User: The target is a bacterial DUF167 domain-containing protein.

Target sequence: MFIKLKVHPGARRDKLLKKAPDAYEIWTKSPPERGLANASALRQLSIALGIDVKKIMLIKGATSPAKIVKIISPEIEK

Starting nanobody, numbered sequentially along the chain: QVQLVESGGGMVQPGGSLRLSCAASGFTFSDYAMSWVRRAPGKGPEWVSTIGILNGRPYYADSVKGRFTISRDNAKNTLYLQMNSLKPEDTALYYCARDAVFDIDDDPDIHWGQGTQVTVSS

The two are predicted to dock like this:
């Protein structure tokens, strides 16, 4: 399952909002450097989905606010 | 129009239990993560718990782990918070929120209920 993310690093507050069935917008206090914002965004997504963060693979956009992730598990549906 | 209506608050003694409910309407409940947040008197908001979409894996603030249990019934469009071993510091107005919200802000896309009051007093 593929999910689109839009990540806002250096935000005042952490939050994750579902914008479409396959799209989330994520704000993180973490800065954009050294993958810190990416790690925070994936953790927030893991909480929203209720899965282990290890089941979320960043496929595209490691250095971009627009990202694509893959959910790695045949049990993950809906 | 998204609506969230909390209920089940009340007064209890320390060590007591309460079960909060949040009735949801105006959106497909099963498609969203759901959160509980509380605001104590004279304090800013504090995240309590979030329950996820897929496997329903719960997450808790350290202050409530082992005492509170978040759950959801997607057939009834209802979010729950079972609160056990209540302490005076759990006294707060409890809100349910759509999505994984860890801090309060005024973003118009964040949806909250009106809150339900929990008071723990000896």
């Amino acid at each position: 399952m593929f999910i689109k993310l839009k990540v806002h690093p250096g935000a005042r507050r952490d939050k994750l909002l579902k914008k479409a069935p396959d799209a989330y917008e994520i704000w993180t206090k973490s800065p954009p450097e050294r993958g810190l914002a990416n790690a925070s965004a994936l953790r927030q997504l893991s909480i929203a989905l209720g899965i282990d963060v290890k089941k979320i693979m960043l496929i595209k956009g490691a250095t971009s606010p627009a990202k694509i992730v893959k959910i790695i598990s045949p049990e993950i549906e809906k | 129009q998204v609506q969230l209506v909390e209920s089940g608050g009340g007064m209890v003694q320390p060590g007591g239990s309460l079960r909060l409910s949040c009735a949801a309407s105006g959106f497909t409940f099963s498609d969203y993560a759901m959160s509980w947040v509380r605001r104590a008197p004279g304090k800013g908001p504090e995240w309590v718990s979030t329950i996820g979409i897929l496997n329903g894996r719960p997450y808790y603030a350290d202050s409530v782990k082992g005492r509170f249990t978040i759950s959801r019934d997607n057939a009834k469009n209802t979010l729950y918070l079972q609160m056990n071993s209540l302490k005076p510091e759990d006294t707060a107005l409890y809100y349910c929120a759509r999505d994984a919200v860890f801090d309060i802000d005024d973003d118009p896309d964040i949806h909250w209920g009106q809150g339900t009051q929990v008071t723990v007093s000896s």

Expert: All structures and binding effects here are computed estimates, untested by experiment.

User: In the binder's CDR3, D109 forms a salt bridge with target K19. Does the D109M mutant bind less well than the starting design, our template?

Expert: Yes, it is predicted to bind less well. M109 rests against target L17 and W27, but these contacts apparently do not repay the lost charge pair.

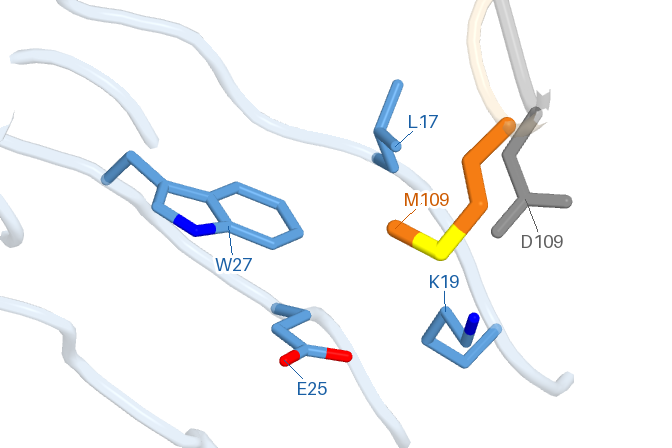
D109M near target L17, K19 and W27, with the old side chain gray, the new one orange and target residues blue. These views use one predicted model apiece and draw its polar contacts as dashes; the text counts only contacts that most of the models share.

User: Binder A100 shares a backbone hydrogen bond with target L16 and touches both L16 and A48. Which binds more strongly, A100D or the template?

Expert: The template, by a large predicted margin. The mutant has no reliable pose, but burying a carboxylate among nonpolar groups is probably costly.

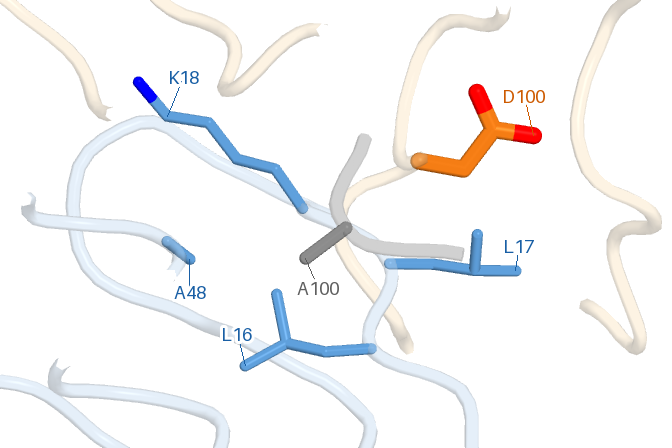
A100D overlaid on the template's pose, beside target L16, L17, K18 and A48.

User: Binder I104 hydrogen-bonds through its backbone to target R13, and binder D107 pairs with target K15. After I104Y/D107M, does binding go down?

Expert: Yes, predicted binding falls steeply, and the pose is uncertain. Losing the salt bridge may contribute, though the two substitutions cannot be separated.

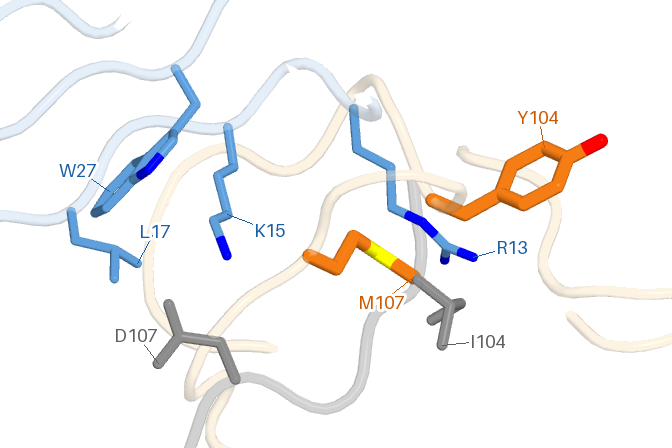
I104Y/D107M overlaid on the template's pose, near target R13, K15, L17 and W27.

User: Binder F102 lies against target D14, Q44 and I47. Does F102P bind less well than the template?

Expert: Yes, far less well in the predictions, with no settled placement. Proline removes the aromatic ring and restricts the backbone, which may distort CDR3.

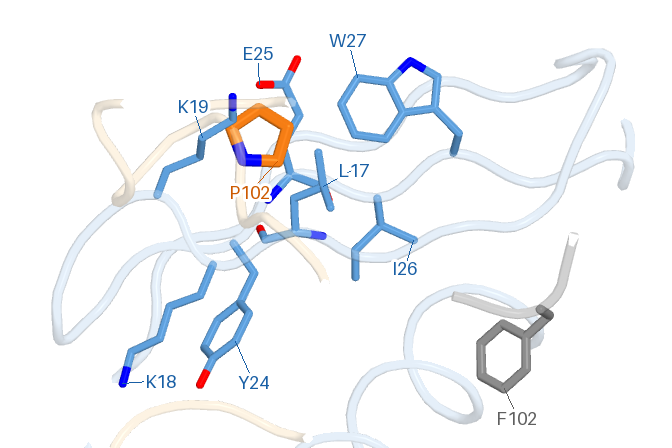
F102P superimposed on the template's pose, with target L17 to K19 and Y24 to W27.

User: In the binder's CDR1, S30 has no steady partner, while Y32 leans on target K18. How does S30Q/Y32Q rank against the template?

Expert: The template is expected to bind much more strongly. The mutant's contacts are unclear. Glutamine may replace a ring against lysine's carbon chain poorly, but either substitution could be responsible.

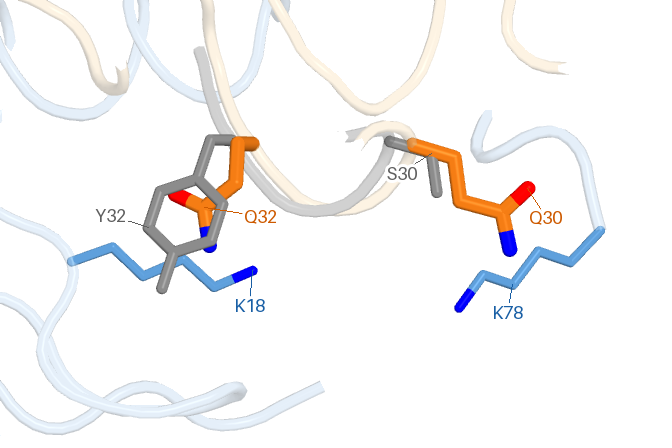
S30Q/Y32Q with target K18 and K78.

User: R57, in the binder's CDR2, touches target G50. Does binding drop after R57F?

Expert: Yes, a drop is predicted. F57 still touches G50, but the bridges from binder D105 to target K15 and binder D109 to target K19 vanish, while D105 gains one to target R13. These distant shifts may matter, since the local contact explains little.

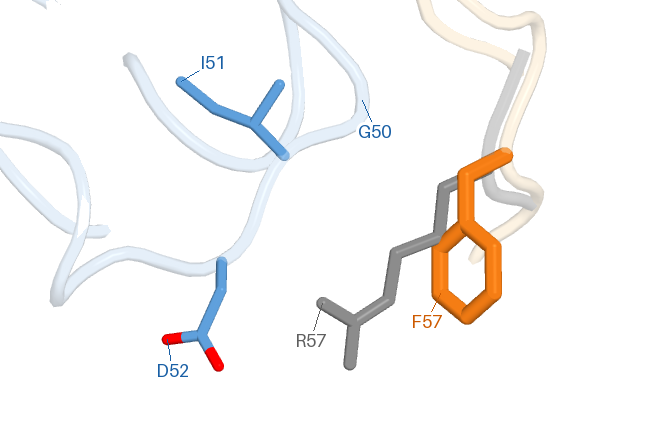
R57F beside target G50, I51 and D52.

User: Binder F102 meets target D14, Q44 and I47, while binder D105 touches target R13 and pairs with K15. Is F102K/D105E a weaker binder than the template?

Expert: Yes, it is predicted to be weaker. It has no dependable pose, so the cause could be the missing ring, the added charge or the longer acid.

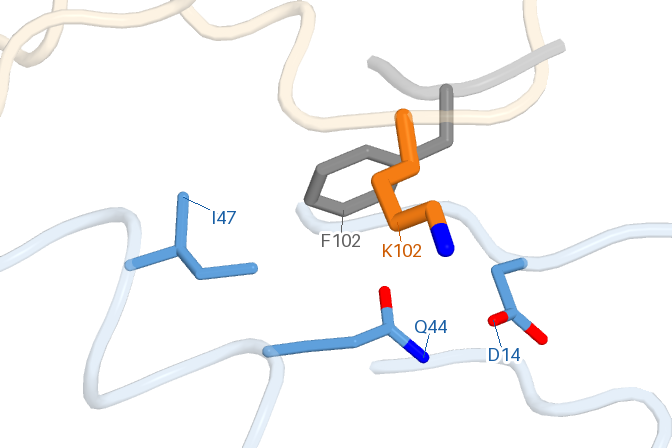
F102K near target D14, Q44 and I47.

User: Binder R57 contacts target G50, and binder D99 touches target L17 and hydrogen-bonds to the K18 backbone. Which is stronger, R57Q/D99I or the template?

Expert: The predictions strongly favor the template and leave the mutant's placement unresolved. Isoleucine's side chain cannot make that hydrogen bond, though losing the arginine may also hurt.

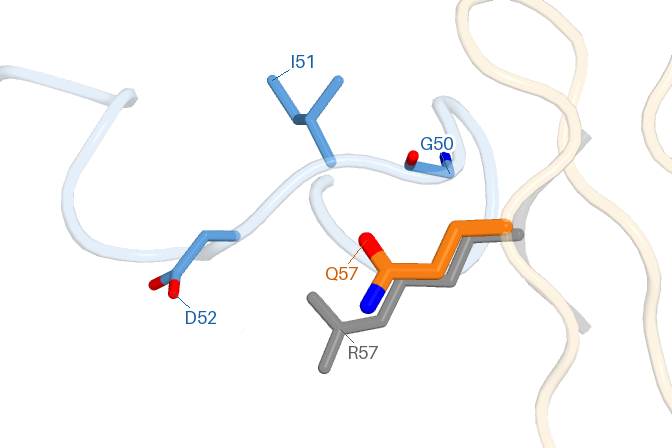
R57Q beside target G50, I51 and D52.

User: Binder I110 rests on target L17. Does I110W lower binding?

Expert: Yes, modelled binding falls sharply. No trustworthy pose emerges, but tryptophan is plausibly too bulky for this spot.

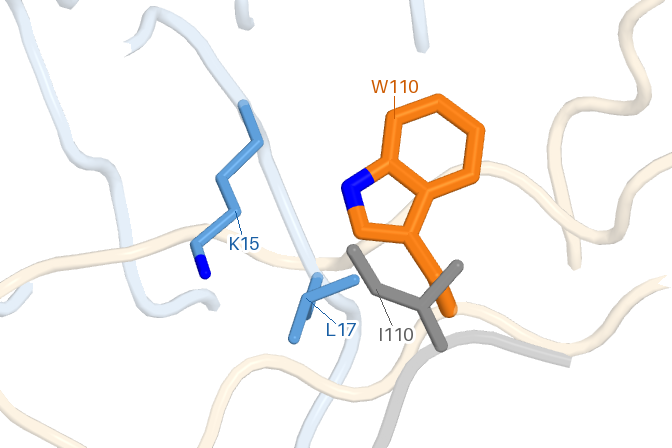
I110W overlaid on the template's pose, near target K15 and L17.

User: Binder G52 only grazes target I47 to G50. Does G52Y bind less well than the template?

Expert: Yes, it is expected to bind far less well, and its pose is unclear. Glycine probably lets CDR2 approach the end of the target helix, leaving no room for a ring.

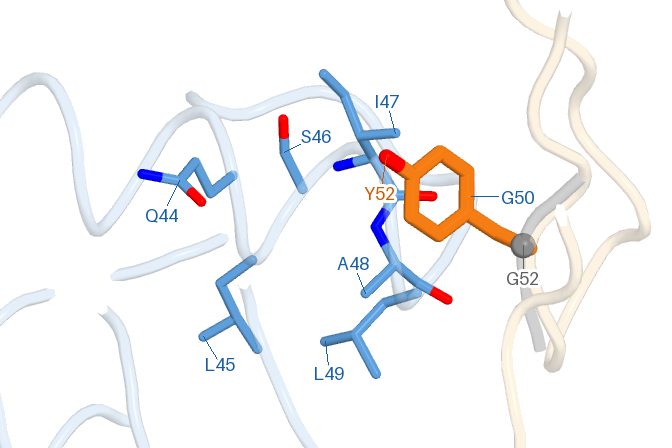
G52Y superimposed on the template's pose, with target Q44 to G50.

User: Binder T50 sits against target I47, and binder N55 brushes target L49, G50 and I51. How does T50M/N55G compare with the template?

Expert: The template has the stronger predicted binding. Methionine might crowd the helix, or glycine might loosen the loop, but there is no reliable structure to decide.

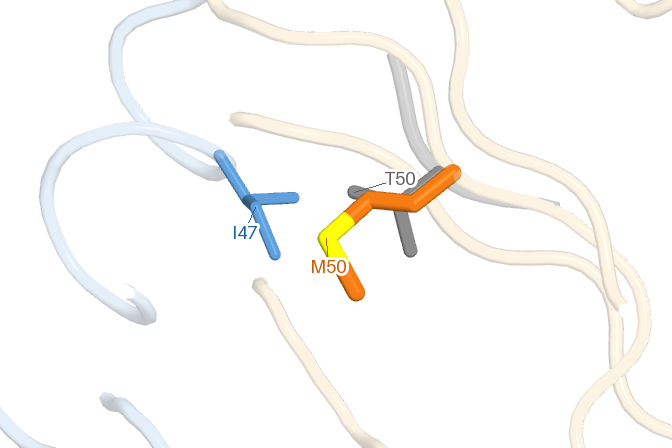
T50M beside target I47.

User: Binder F102 covers target D14, Q44 and I47. Does binding go down with F102I?

Expert: Yes, computed binding goes down, with an uncertain pose. Being hydrophobic seems insufficient here, and branched isoleucine may fit less well than the flat ring.

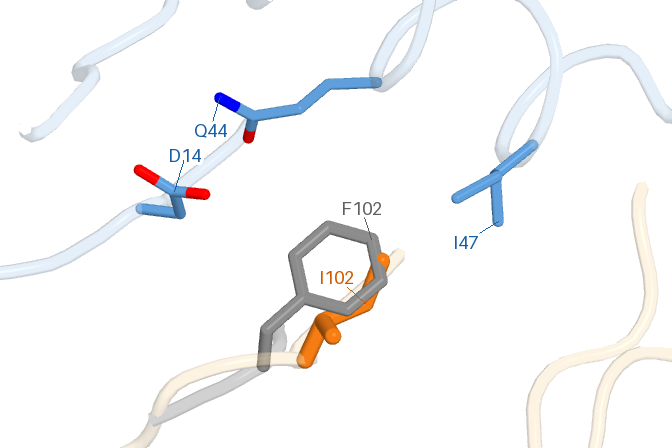
F102I near target D14, Q44 and I47.

User: I110V shortens the binder side chain resting on target L17. Does it bind less well than the template?

Expert: No, it is predicted to bind better and becomes the template. V110 keeps the L17 contact, so the contacts do not explain the gain. Together with the tryptophan result, it suggests that space is tight.

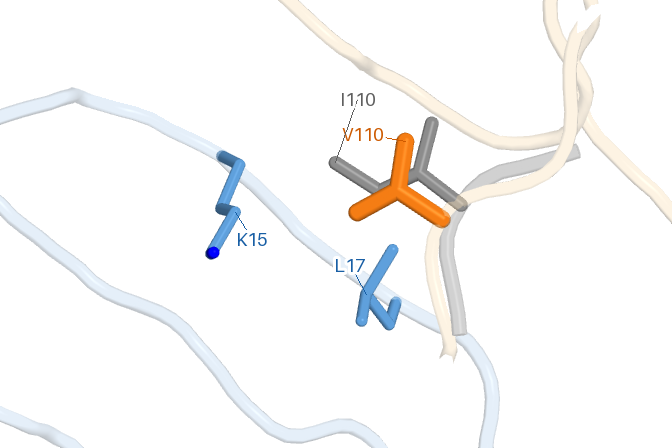
I110V beside target K15 and L17.

User: Binder L54 now touches target I51, E75 and I76 and shares a backbone hydrogen bond with L49. Binder F102 still meets target D14, Q44 and I47. Which is stronger, L54Y/F102N or the template?

Expert: The mutant is predicted to be stronger, so both substitutions join I110V in the template. Y54 keeps the backbone bond and lies against target L49 and I76. N102 hydrogen-bonds to the target D14 backbone. Binder V101 gains contact with target K15, while binder A100 loses its packing against target L16. A broader surface on the helices or the new polar bond could help, but neither is isolated.

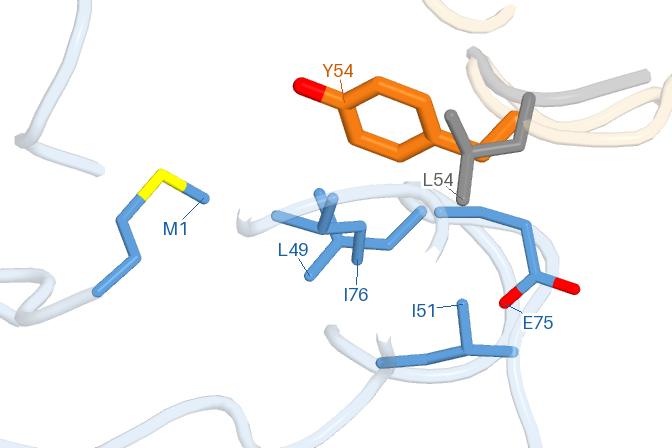
L54Y among target M1, L49, I51, E75 and I76.

User: Binder N102 bonds to the backbone of target D14. Does binding decline after N102D?

Expert: Yes, a large decline is predicted, with no clear pose. Aspartate lacks asparagine's side-chain hydrogen-bond donor and may also be repelled by D14.

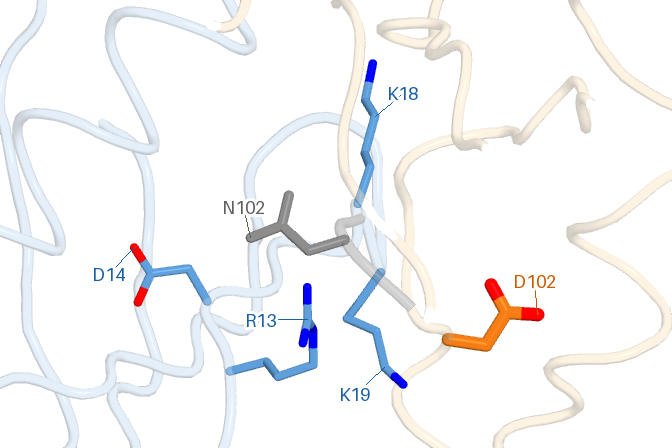
N102D overlaid on the template's pose, with target R13, D14, K18 and K19.

User: Binder I53 touches target L49 and makes a backbone hydrogen bond with A48. Does I53W bind less well than the template?

Expert: Yes, weaker binding is predicted. Yet W53 keeps both interactions and adds a hydrogen bond to target Y24, and other binder residues gain contacts too. These do not explain the loss, though fitting the large ring may carry a cost.

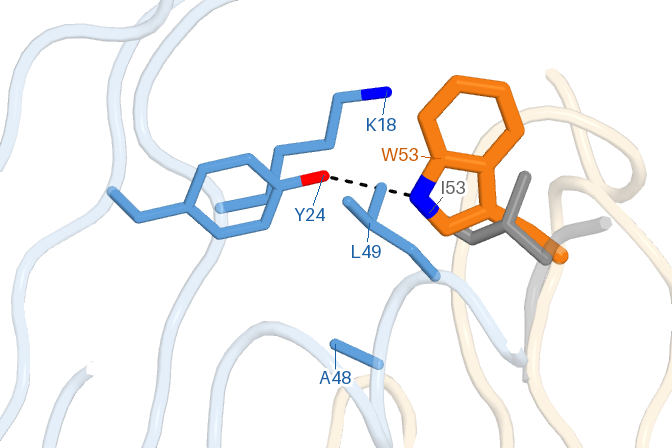
I53W near target K18, Y24, A48 and L49.

User: Binder N55 skims target G50 and E75, and binder A100 retains its backbone bond to target L16. How does N55D/A100S rank against the template?

Expert: The template is far stronger in the predictions, and the mutant cannot be placed reliably. An acid near target E75 or a hydroxyl in nonpolar surroundings could each be unfavorable.

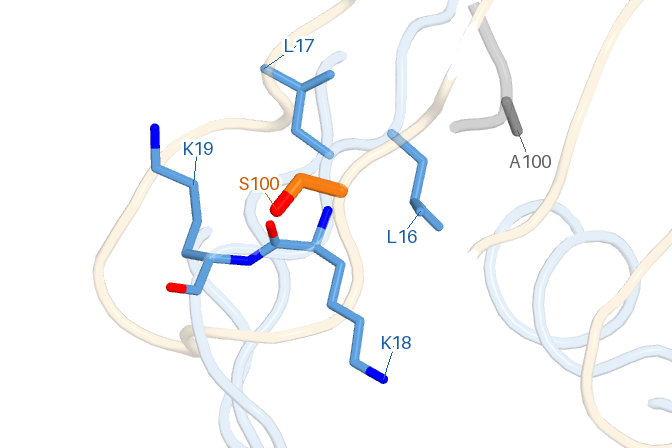
A100S superimposed on the template's pose, with target L16 to K19.

User: Binder A100 holds target L16 through that backbone bond alone. Does binding go down after A100L?

Expert: No, predicted binding goes up instead, and the substitution is kept. L100 preserves the bond and reaches target Q44 and I47, although binder N102 loses its bond to target D14. Leucine probably covers helix surface that binder F102 once occupied.

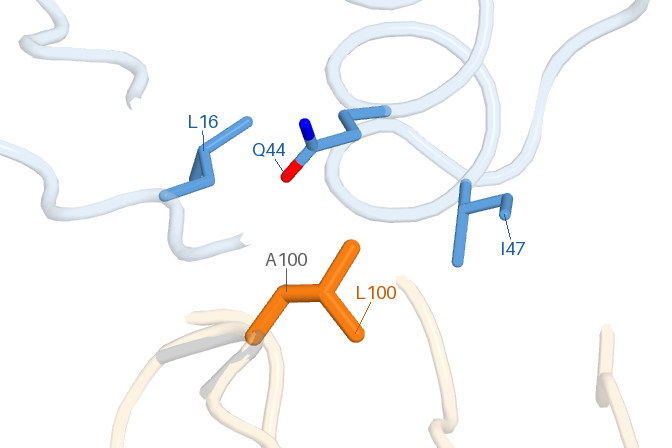
A100L beside target L16, Q44 and I47.

User: Which design is best overall?

Expert: L54Y/A100L/F102N/I110V, which has a confidently modelled interface and is predicted to bind far better than the start.

Its sequence: QVQLVESGGGMVQPGGSLRLSCAASGFTFSDYAMSWVRRAPGKGPEWVSTIGIYNGRPYYADSVKGRFTISRDNAKNTLYLQMNSLKPEDTALYYCARDLVNDIDDDPDVHWGQGTQVTVSS

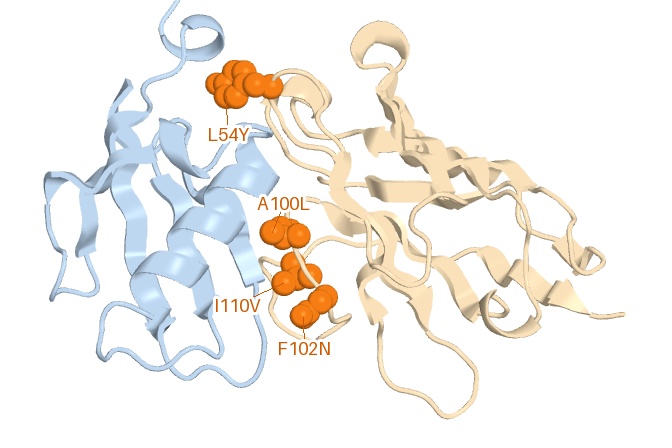
The final complex, with the target pale blue, the binder pale orange and the L54Y/A100L/F102N/I110V side chains as orange spheres.

User: What does this target want from a binder?

Expert: The predictions favor backbone hydrogen bonds flanked by well-fitted nonpolar side chains. Binder 53 and 54 bond to target A48 and L49, and binder 100 to target L16. Isoleucine is preferred to tryptophan at 53, leucine at 100 reaches the target helix, and compact valine at 110 suits target L17. Binder Y54 and N102 are supported only as a pair.

The favored design also meets the target's basic stretch with acids: binder D103 pairs with target R13, D105 and D107 with target K15, and D109 with target K19. Of these, only D109 is probed alone. It retains binder Y32 and D99 at target K18, and binder R57 at target G50.

The predictions argue against large rings at binder 52, 53, 57 and 110, aspartate at 100 or 102, proline or isoleucine at 102, and trading the salt bridge at 109 for nonpolar contact.